# A nanobody against the edge of a TRAM domain

An exposed strand edge poses a mixed chemical problem. Its backbone offers hydrogen bonds only to a closely aligned partner, while the side chains around it can call for quite different surroundings. The site considered here, on the TRAM domain of tRNA-2-methylthio-N(6)-dimethylallyladenosine synthase from Cupriavidus taiwanensis, placed a charged glutamate beside nonpolar isoleucine, valine, leucine and proline residues.

Target sequence: QGMVGTVQRILVEGPARKDPTELHGRTENNRVVNFALPGVPQAGRDRLVGQLVDVSITQAFPHSLRGEIVV

Starting nanobody (VHH), 118 residues: EVQLVESGGGLVQPGGSLRLSCAASGFTFSSYAMSWVRQAPGKGLEWIGRIWTDGSTEYNPSLQSLVTISRDNSKNTLYLQMNSLRAEDTATYYCARGGKGPRSLSYWGQGTTVTVSS

A model of the two together, with the target as the first chain:
């Protein structure tokens, strides 16, 4: 909960495990962050793999975070 | 059922101009900040600018002399005017709706592709 409202920089690793239309990545300290780009086709999502992006955290769970991309 | 649909992309010569449109539906358009973002081939996302509900704008400083964002709330439409286009402006251009955070983006269109080539 302490991370909700913060912006975390993550390395995008690929589709999220539970929903392959979403993406996941990891912070420097290896925290998993999931985020969506509703509307963007798969090719656009695939181009983010390997990129650093900023994500504003909206929810925190025991083993992962969720948020919205910040550009 | 939020939907954003970009249009107006295509092939344009260097030095040319192009106006992109984004038709919005499924939400109260006038109540949301809107942004334009682009992605060049092999690159990450680059924010172009934002227009707030009151019509005020912010731009990426590296692009501000080349772009103008406007909105027509009566037509639920967002616009991007681009001038003096260069080969490096070749990209897929997306419109996006403001999200929960001050700079976050929650919904996106499918994108429209602009190719700047002689």
């Amino acid at each position: 909960q302490g991370m909700v409202g913060t912006v975390q920089r993550i390395l995008v690793e690929g589709p999220a495990r539970k929903d392959p239309t979403e993406l996941h990545g990891r912070t420097e300290n290896n925290r998993v962050v999931n985020f969506a780009l509703p509307g963007v086709p798969q090719a656009g999502r695939d181009r983010l793999v390997g990129q650093l992006v900023d994500v504003s955290i909206t929810q925190a769970f025991p083993h992962s975070l969720r948020g919205e991309i910040v550009v | 059922e939020v939907q954003l649909v970009e249009s107006g992309g295509g092939l344009v010569q260097p030095g040319g101009s192009l106006r992109l449109s984004c038709a919005a539906s499924g939400f109260t358009f006038s109540s949301y900040a809107m942004s334009w973002v682009r992605q060049a081939p092999g690159k990450g996302l680059e924010w172009i600018g934002r227009i707030w509900t009151d019509g005020s704008t912010e731009y990426n400083p590296s692009l501000q002399s080349l772009v103008t964002i406007s909105r027509d709330n009566s037509k639920n439409t967002l616009y991007l005017q681009m001038n003096s286009l260069r080969a490096e402006d070749t990209a897929t251009y997306y419109c996006a709706r403001g999200g929960k955070g001050p700079r976050s983006l929650s919904y996106w269109g499918q994108g429209t592709t602009v190719t700047v080539s002689s």

All structures and outcomes described here were computed, and none was measured. Residues are numbered sequentially along each chain, without an antibody numbering scheme. Each variant was made from the baseline, meaning the best design at that point, and compared with it.

In the starting model, binder framework residues V37, L45 and W47 gathered around target V71, with L45 also reaching target L48. Binder Y94 lay against target V40, and binder Y107 against target P38. Binder W108 touched target L37, P38, V40, I69 and V71 and shared a backbone hydrogen bond with P38. The binder's CDR3 loop ran past target E68 and I69.

## CDR3 opposite target E68 and I69

The mutation L105->K was predicted to destabilize the complex severely. Binder L105 had paired its backbone with target I69 and rested its side chain on target V71, whereas the lysine variant had no reliably modelled binding position. Placing a charge against this nonpolar patch was probably costly.

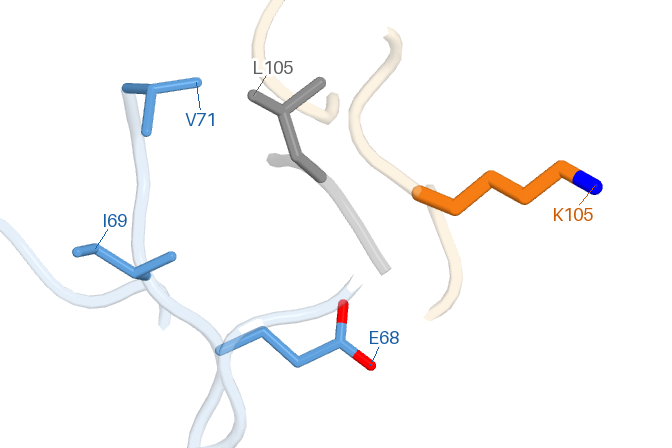
Binder L105->K near target E68, I69 and V71, with the old side chain in gray, the new one in orange and target residues in blue. These views use one predicted model apiece and draw its polar contacts as dashes; some don't hold up in repeat predictions, and the text doesn't count them.

With S106->A, computed binding fell sharply. Binder S106 had only grazed target P38 and E68, yet removing its hydroxyl left the nanobody's placement uncertain. Such light contacts did not explain the size of the loss.

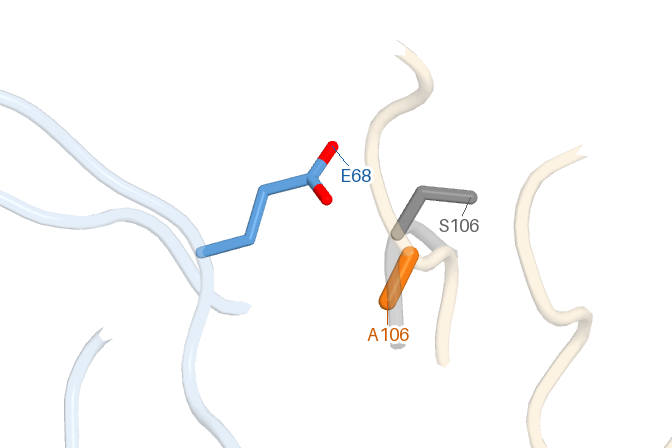
Binder S106->A, overlaid on the baseline pose beside target E68.

K100->H ranked about level with the baseline and was not kept. Binder K100 had leaned on target E68 and hydrogen-bonded to it through the backbone. Histidine preserved these contacts, added a hydrogen bond to E68 and reached target T58, but the extra contacts brought no predicted benefit.

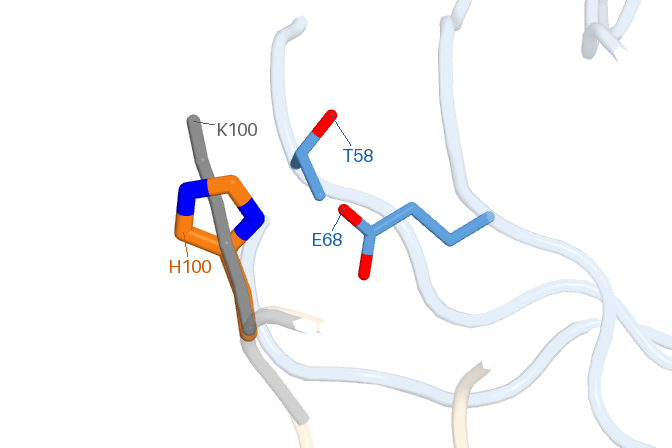
Binder K100->H with target T58 and E68.

The S106->W variant ranked far lower. A large indole replaced the small serine at the fringe of target P38 and E68, and no dependable arrangement of the complex emerged. Bulk alone could not account for alanine's similar result, so the position may need a side chain that is both small and polar.

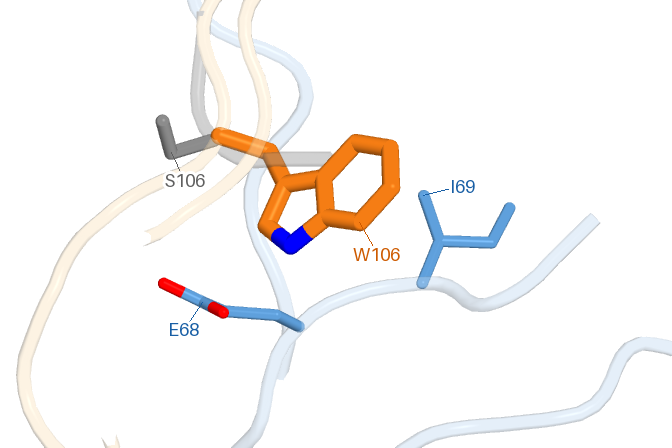
Binder S106->W, superimposed on the baseline pose with target E68 and I69.

S104->M was expected to hurt binding badly. Binder S104 had sat against target E68 and hydrogen-bonded to it, while the methionine variant could not be placed with confidence. A longer, nonpolar side chain was plausibly a poor substitute for a hydroxyl next to a carboxylate.

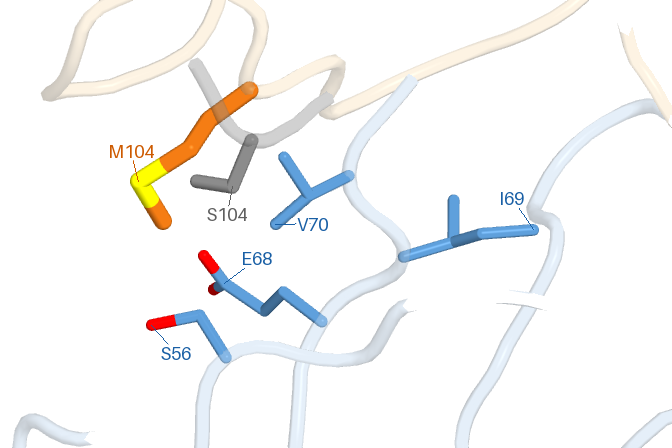
Binder S104->M among target S56, E68, I69 and V70.

## Binder R103 and its loop neighbours

R103->I sent computed binding steeply down. Binder R103 had made only glancing contact with target I69, V70 and V71, but isoleucine produced no convincing complex, despite those nonpolar neighbours. The starting contacts offered no clear reason.

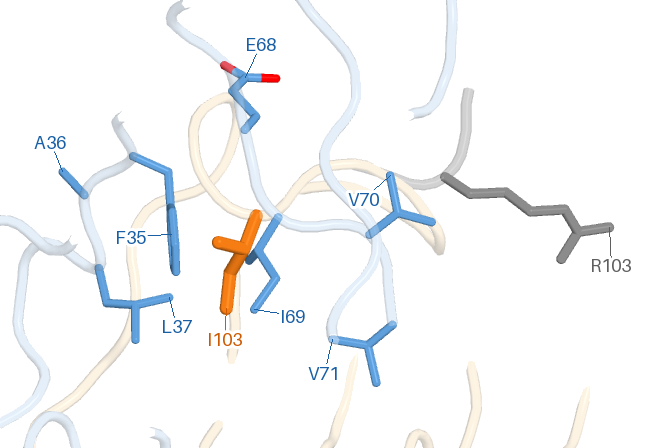
Binder R103->I on the baseline pose, with target residues including L37, I69, V70 and V71.

Together, K100->R and S106->Y were predicted to destabilize the complex greatly. Both original binder residues had been near target E68, and the variant's contacts could not be assigned reliably. Arginine preserved the positive charge, so the earlier results at 106 made tyrosine the likelier cause, although the pair did not isolate it.

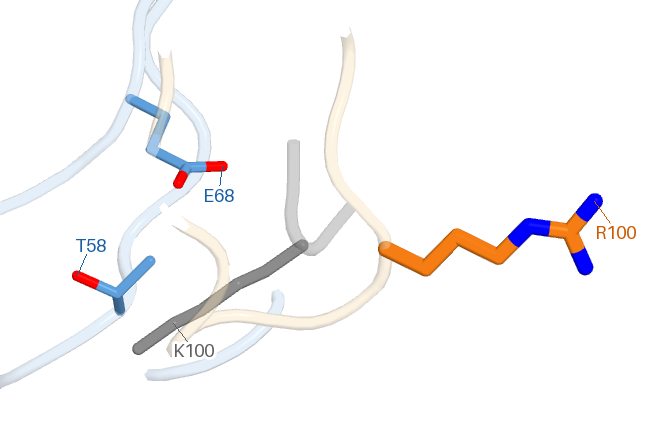
Binder K100->R from the double variant, overlaid on the baseline pose with target T58 and E68.

P102->S left computed binding essentially unchanged and was not adopted. Neither proline nor serine made lasting contact with the target, which suggested that the loop did not depend on the proline ring here.

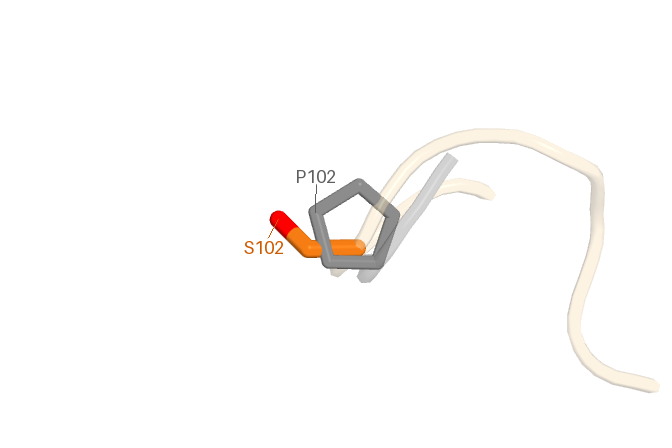
Binder P102->S, with no target residue close enough to be drawn.

A variant combining S104->E and L105->I ranked far below the baseline. The original residues had hydrogen-bonded to target E68 and I69, respectively, and their replacements gave no trustworthy binding geometry. The new glutamate may have repelled target E68, or the branched isoleucine may have fitted poorly beside target V71; the effects could not be separated.

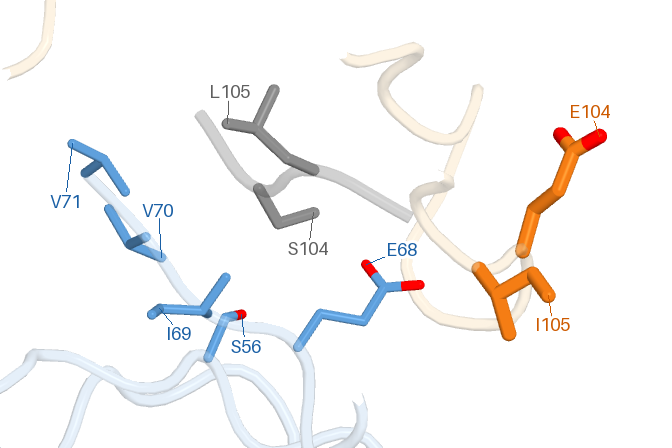
Binder S104->E and L105->I, laid over the baseline pose with target S56, E68, I69, V70 and V71.

R103->L was expected to hurt considerably. As with isoleucine, arginine's faint contacts along target I69 to V71 gave way to an uncertain placement. Moving the branch point farther from the backbone did not rescue a nonpolar residue here.

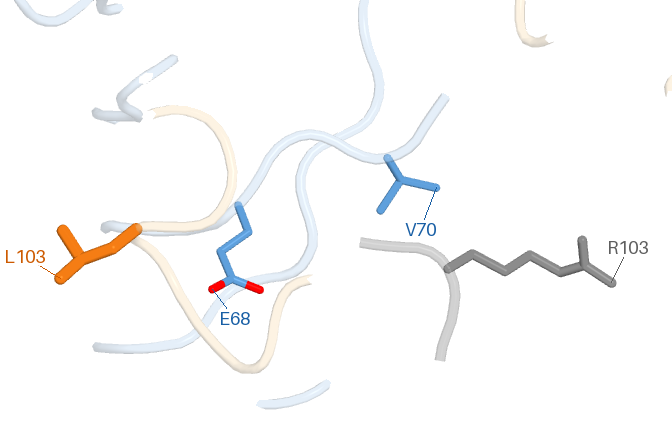
Binder R103->L on the baseline pose, near target E68 and V70.

Computed binding also dropped heavily with R103->S. The small polar residue likewise left no well-defined complex. Taken together, the substitutions suggested that arginine's length, charge or influence on the loop mattered more than its sparse contacts implied.

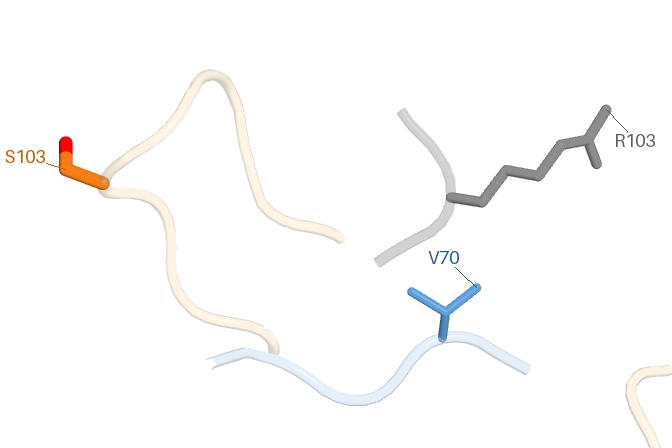
Binder R103->S, superimposed on the baseline pose beside target V70.

## CDR2 position 52 and the middle of CDR3

W52->E with L105->A was predicted to stabilize the complex, and both mutations entered the baseline. Binder position 52 had no persistent target contact before or after. Binder A105 kept the backbone hydrogen bond with target I69 but gave up leucine's contact with target V71.

Elsewhere, binder R103 gained a backbone pairing with target V71, and binder Q110 settled against target P41. Binder L45 lost its packing against target V71, as did binder K100 against target E68. The interface appeared to have shifted toward more backbone pairing, but neither mutation could be credited alone.

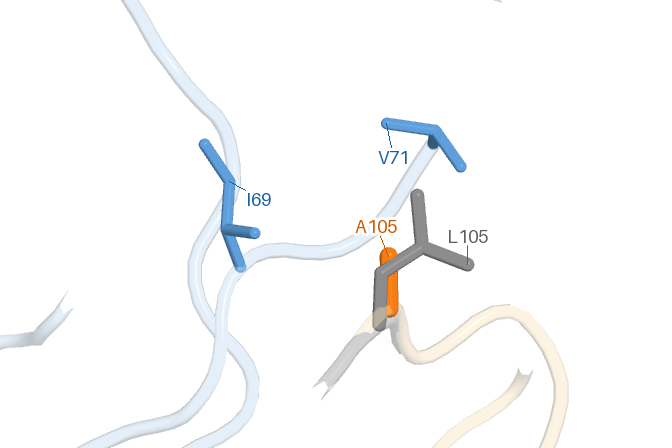
Binder L105->A from the double variant, with target I69 and V71.

G101->A raised computed binding and was carried forward. Glycine had brushed target E68, and alanine lightly touched target S56 as well. So small a contact change explained little; the methyl group may instead have restricted a flexible loop in a useful way.

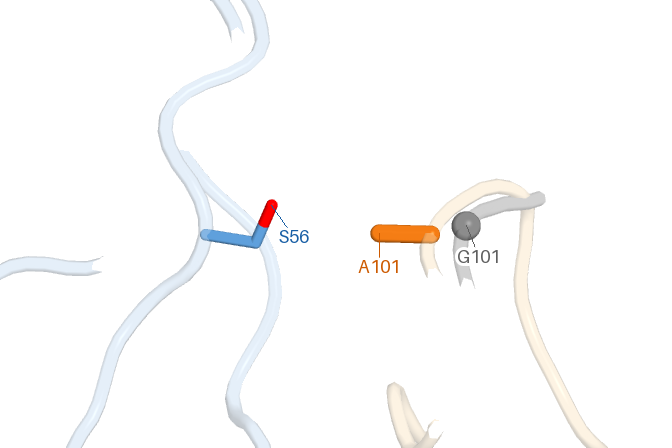
Binder G101->A beside target S56.

The pair E52->Y and P102->Y ranked lower. Binder position 52 still had no regular contact with the target, and Y102 lost the slight touch that proline had made with target V70. Neither aromatic ring found a steady partner, and the contacts did not reveal which mutation was responsible.

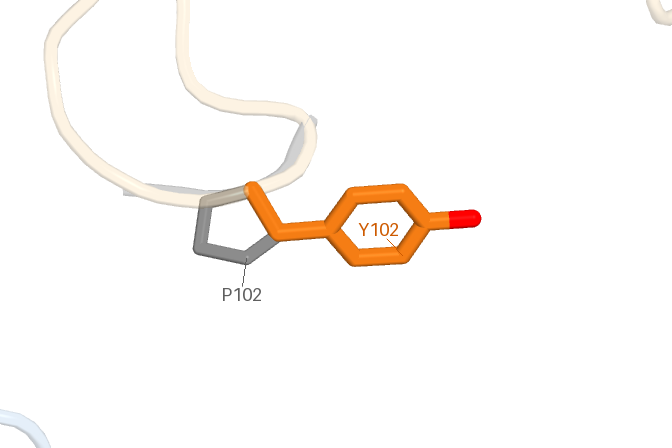
Binder P102->Y from the double variant, with no target residue near enough to show.

## CDR3 along target E68 to V71

R103->L combined with A105->S was predicted to be strongly destabilizing. In the baseline, these binder residues paired their backbones with target V71 and I69, respectively, but the variant had no secure placement. Leucine at 103 had already been damaging alone, so the result said little about serine at 105.

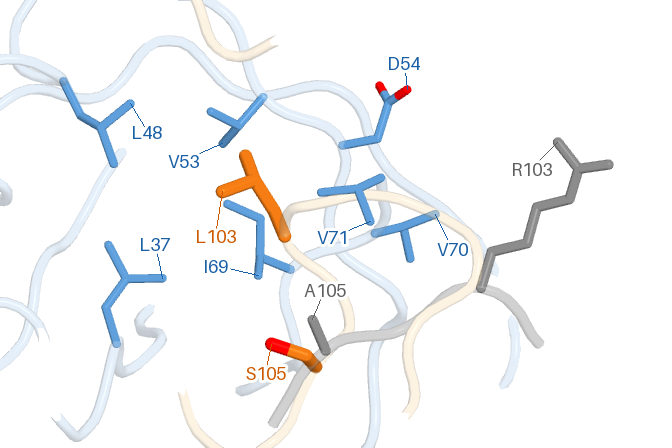
Binder R103->L and A105->S on the baseline pose, with target residues including L48, I69, V70 and V71.

With G99->K and R103->F, computed binding went far down. Binder G99 had only skimmed target E68, while binder R103 had bonded to the backbone of target V71; the new contacts were unresolved. Losing arginine was a plausible cause given the other variants at 103, though lysine may have contributed.

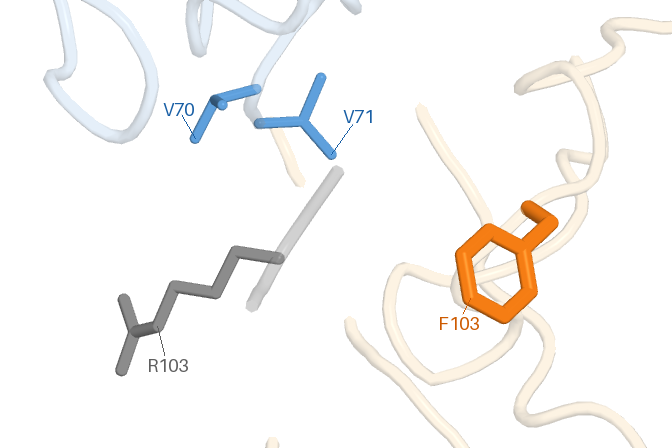
Binder R103->F from the double variant, overlaid on the baseline pose with target V70 and V71.

G99->L together with S106->Y ranked much lower. Both binder positions had bordered target E68, and enlarging them left no credible model of the complex. This fitted a preference for serine at 106, but G99 was never mutated alone and its own tolerance remained unknown.

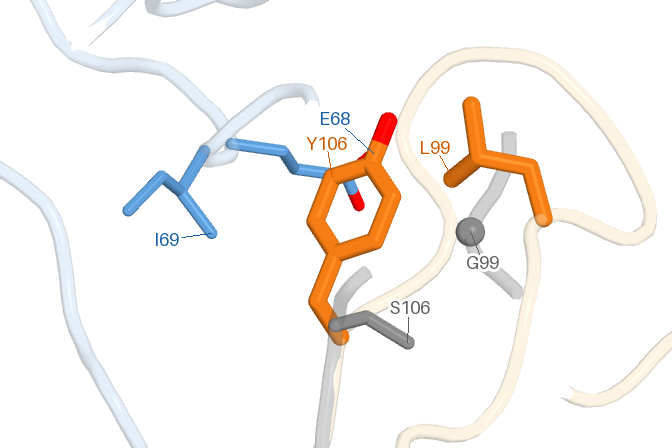
Binder G99->L and S106->Y, laid over the baseline pose with target E68 and I69.

K100->P was expected to help, and it joined the baseline. Proline touched target E68 only lightly, as lysine had in the preceding baseline, but binder S106 gained a hydrogen bond to that glutamate. Because proline restricts backbone rotation, it may have favored a loop shape that presented the serine better. An effect on shape would also fit histidine's earlier failure to gain anything from extra contacts.

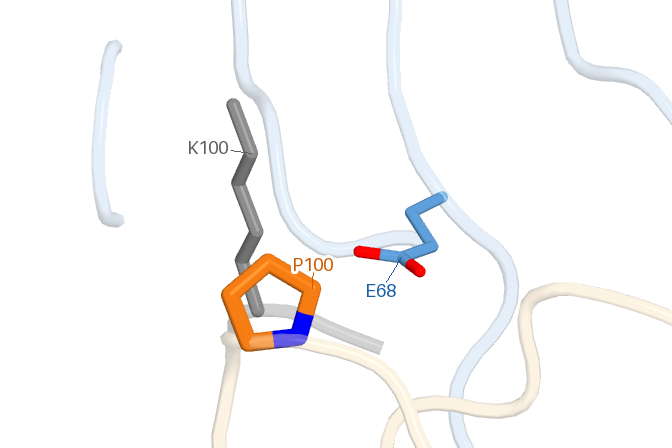
Binder K100->P next to target E68.

The reversion A105->L made no appreciable difference to computed binding, so alanine stayed. Leucine retained the backbone bond with target I69 and regained contact with target V71, while binder W108 lost its own contact with V71. This apparently even trade cautioned against crediting alanine for the earlier paired gain, although the loop had changed in the meantime.

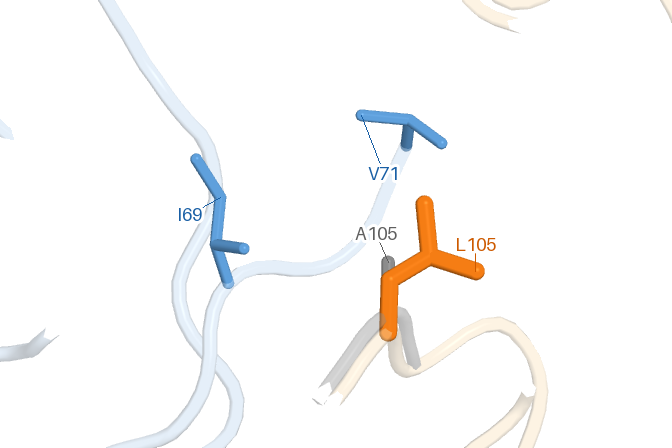
Binder A105->L with target I69 and V71.

## The whole interface

The best design carried W52->E, K100->P, G101->A and L105->A. It ranked far higher than the starting nanobody, and its interface was predicted with moderate confidence.

Final sequence: EVQLVESGGGLVQPGGSLRLSCAASGFTFSSYAMSWVRQAPGKGLEWIGRIETDGSTEYNPSLQSLVTISRDNSKNTLYLQMNSLRAEDTATYYCARGGPAPRSASYWGQGTTVTVSS

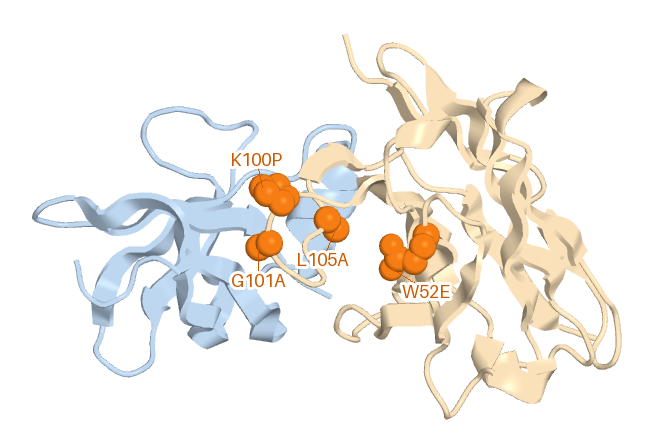
The final complex, with the target in pale blue, the binder in pale orange and the side chains that differ from the start as orange spheres.

The predictions favored a binder that covered the target's nonpolar patch with its framework. Binder V37 and W47 met target V71, L45 met target L48, and Y94 met target V40. Binder W108 spanned target L37, V40, I69 and V71, while binder Y107 in CDR3 and Q110 in the framework rested on target P38 and P41. Hydrogen bonds linked binder Q39 and Y94 to target R47, and the backbones of binder G42 and G44 to target Q51. None of these binder positions was mutated, so their importance rested on modelled contacts alone.

In CDR3, the predictions favored backbone pairing with target I69 and V71, supported by arginine at binder position 103 and alanine or leucine at 105. Near target E68 they favored small, polar serines at 104 and 106, along with the more constrained proline at 100 and alanine at 101. Position 102 tolerated serine, and glutamate at 52 was retained without a separate test. The changes to avoid, by these predictions, were lysine at 105, long side chains at 104, and replacement of R103 or S106, however slight their contacts looked in the starting model.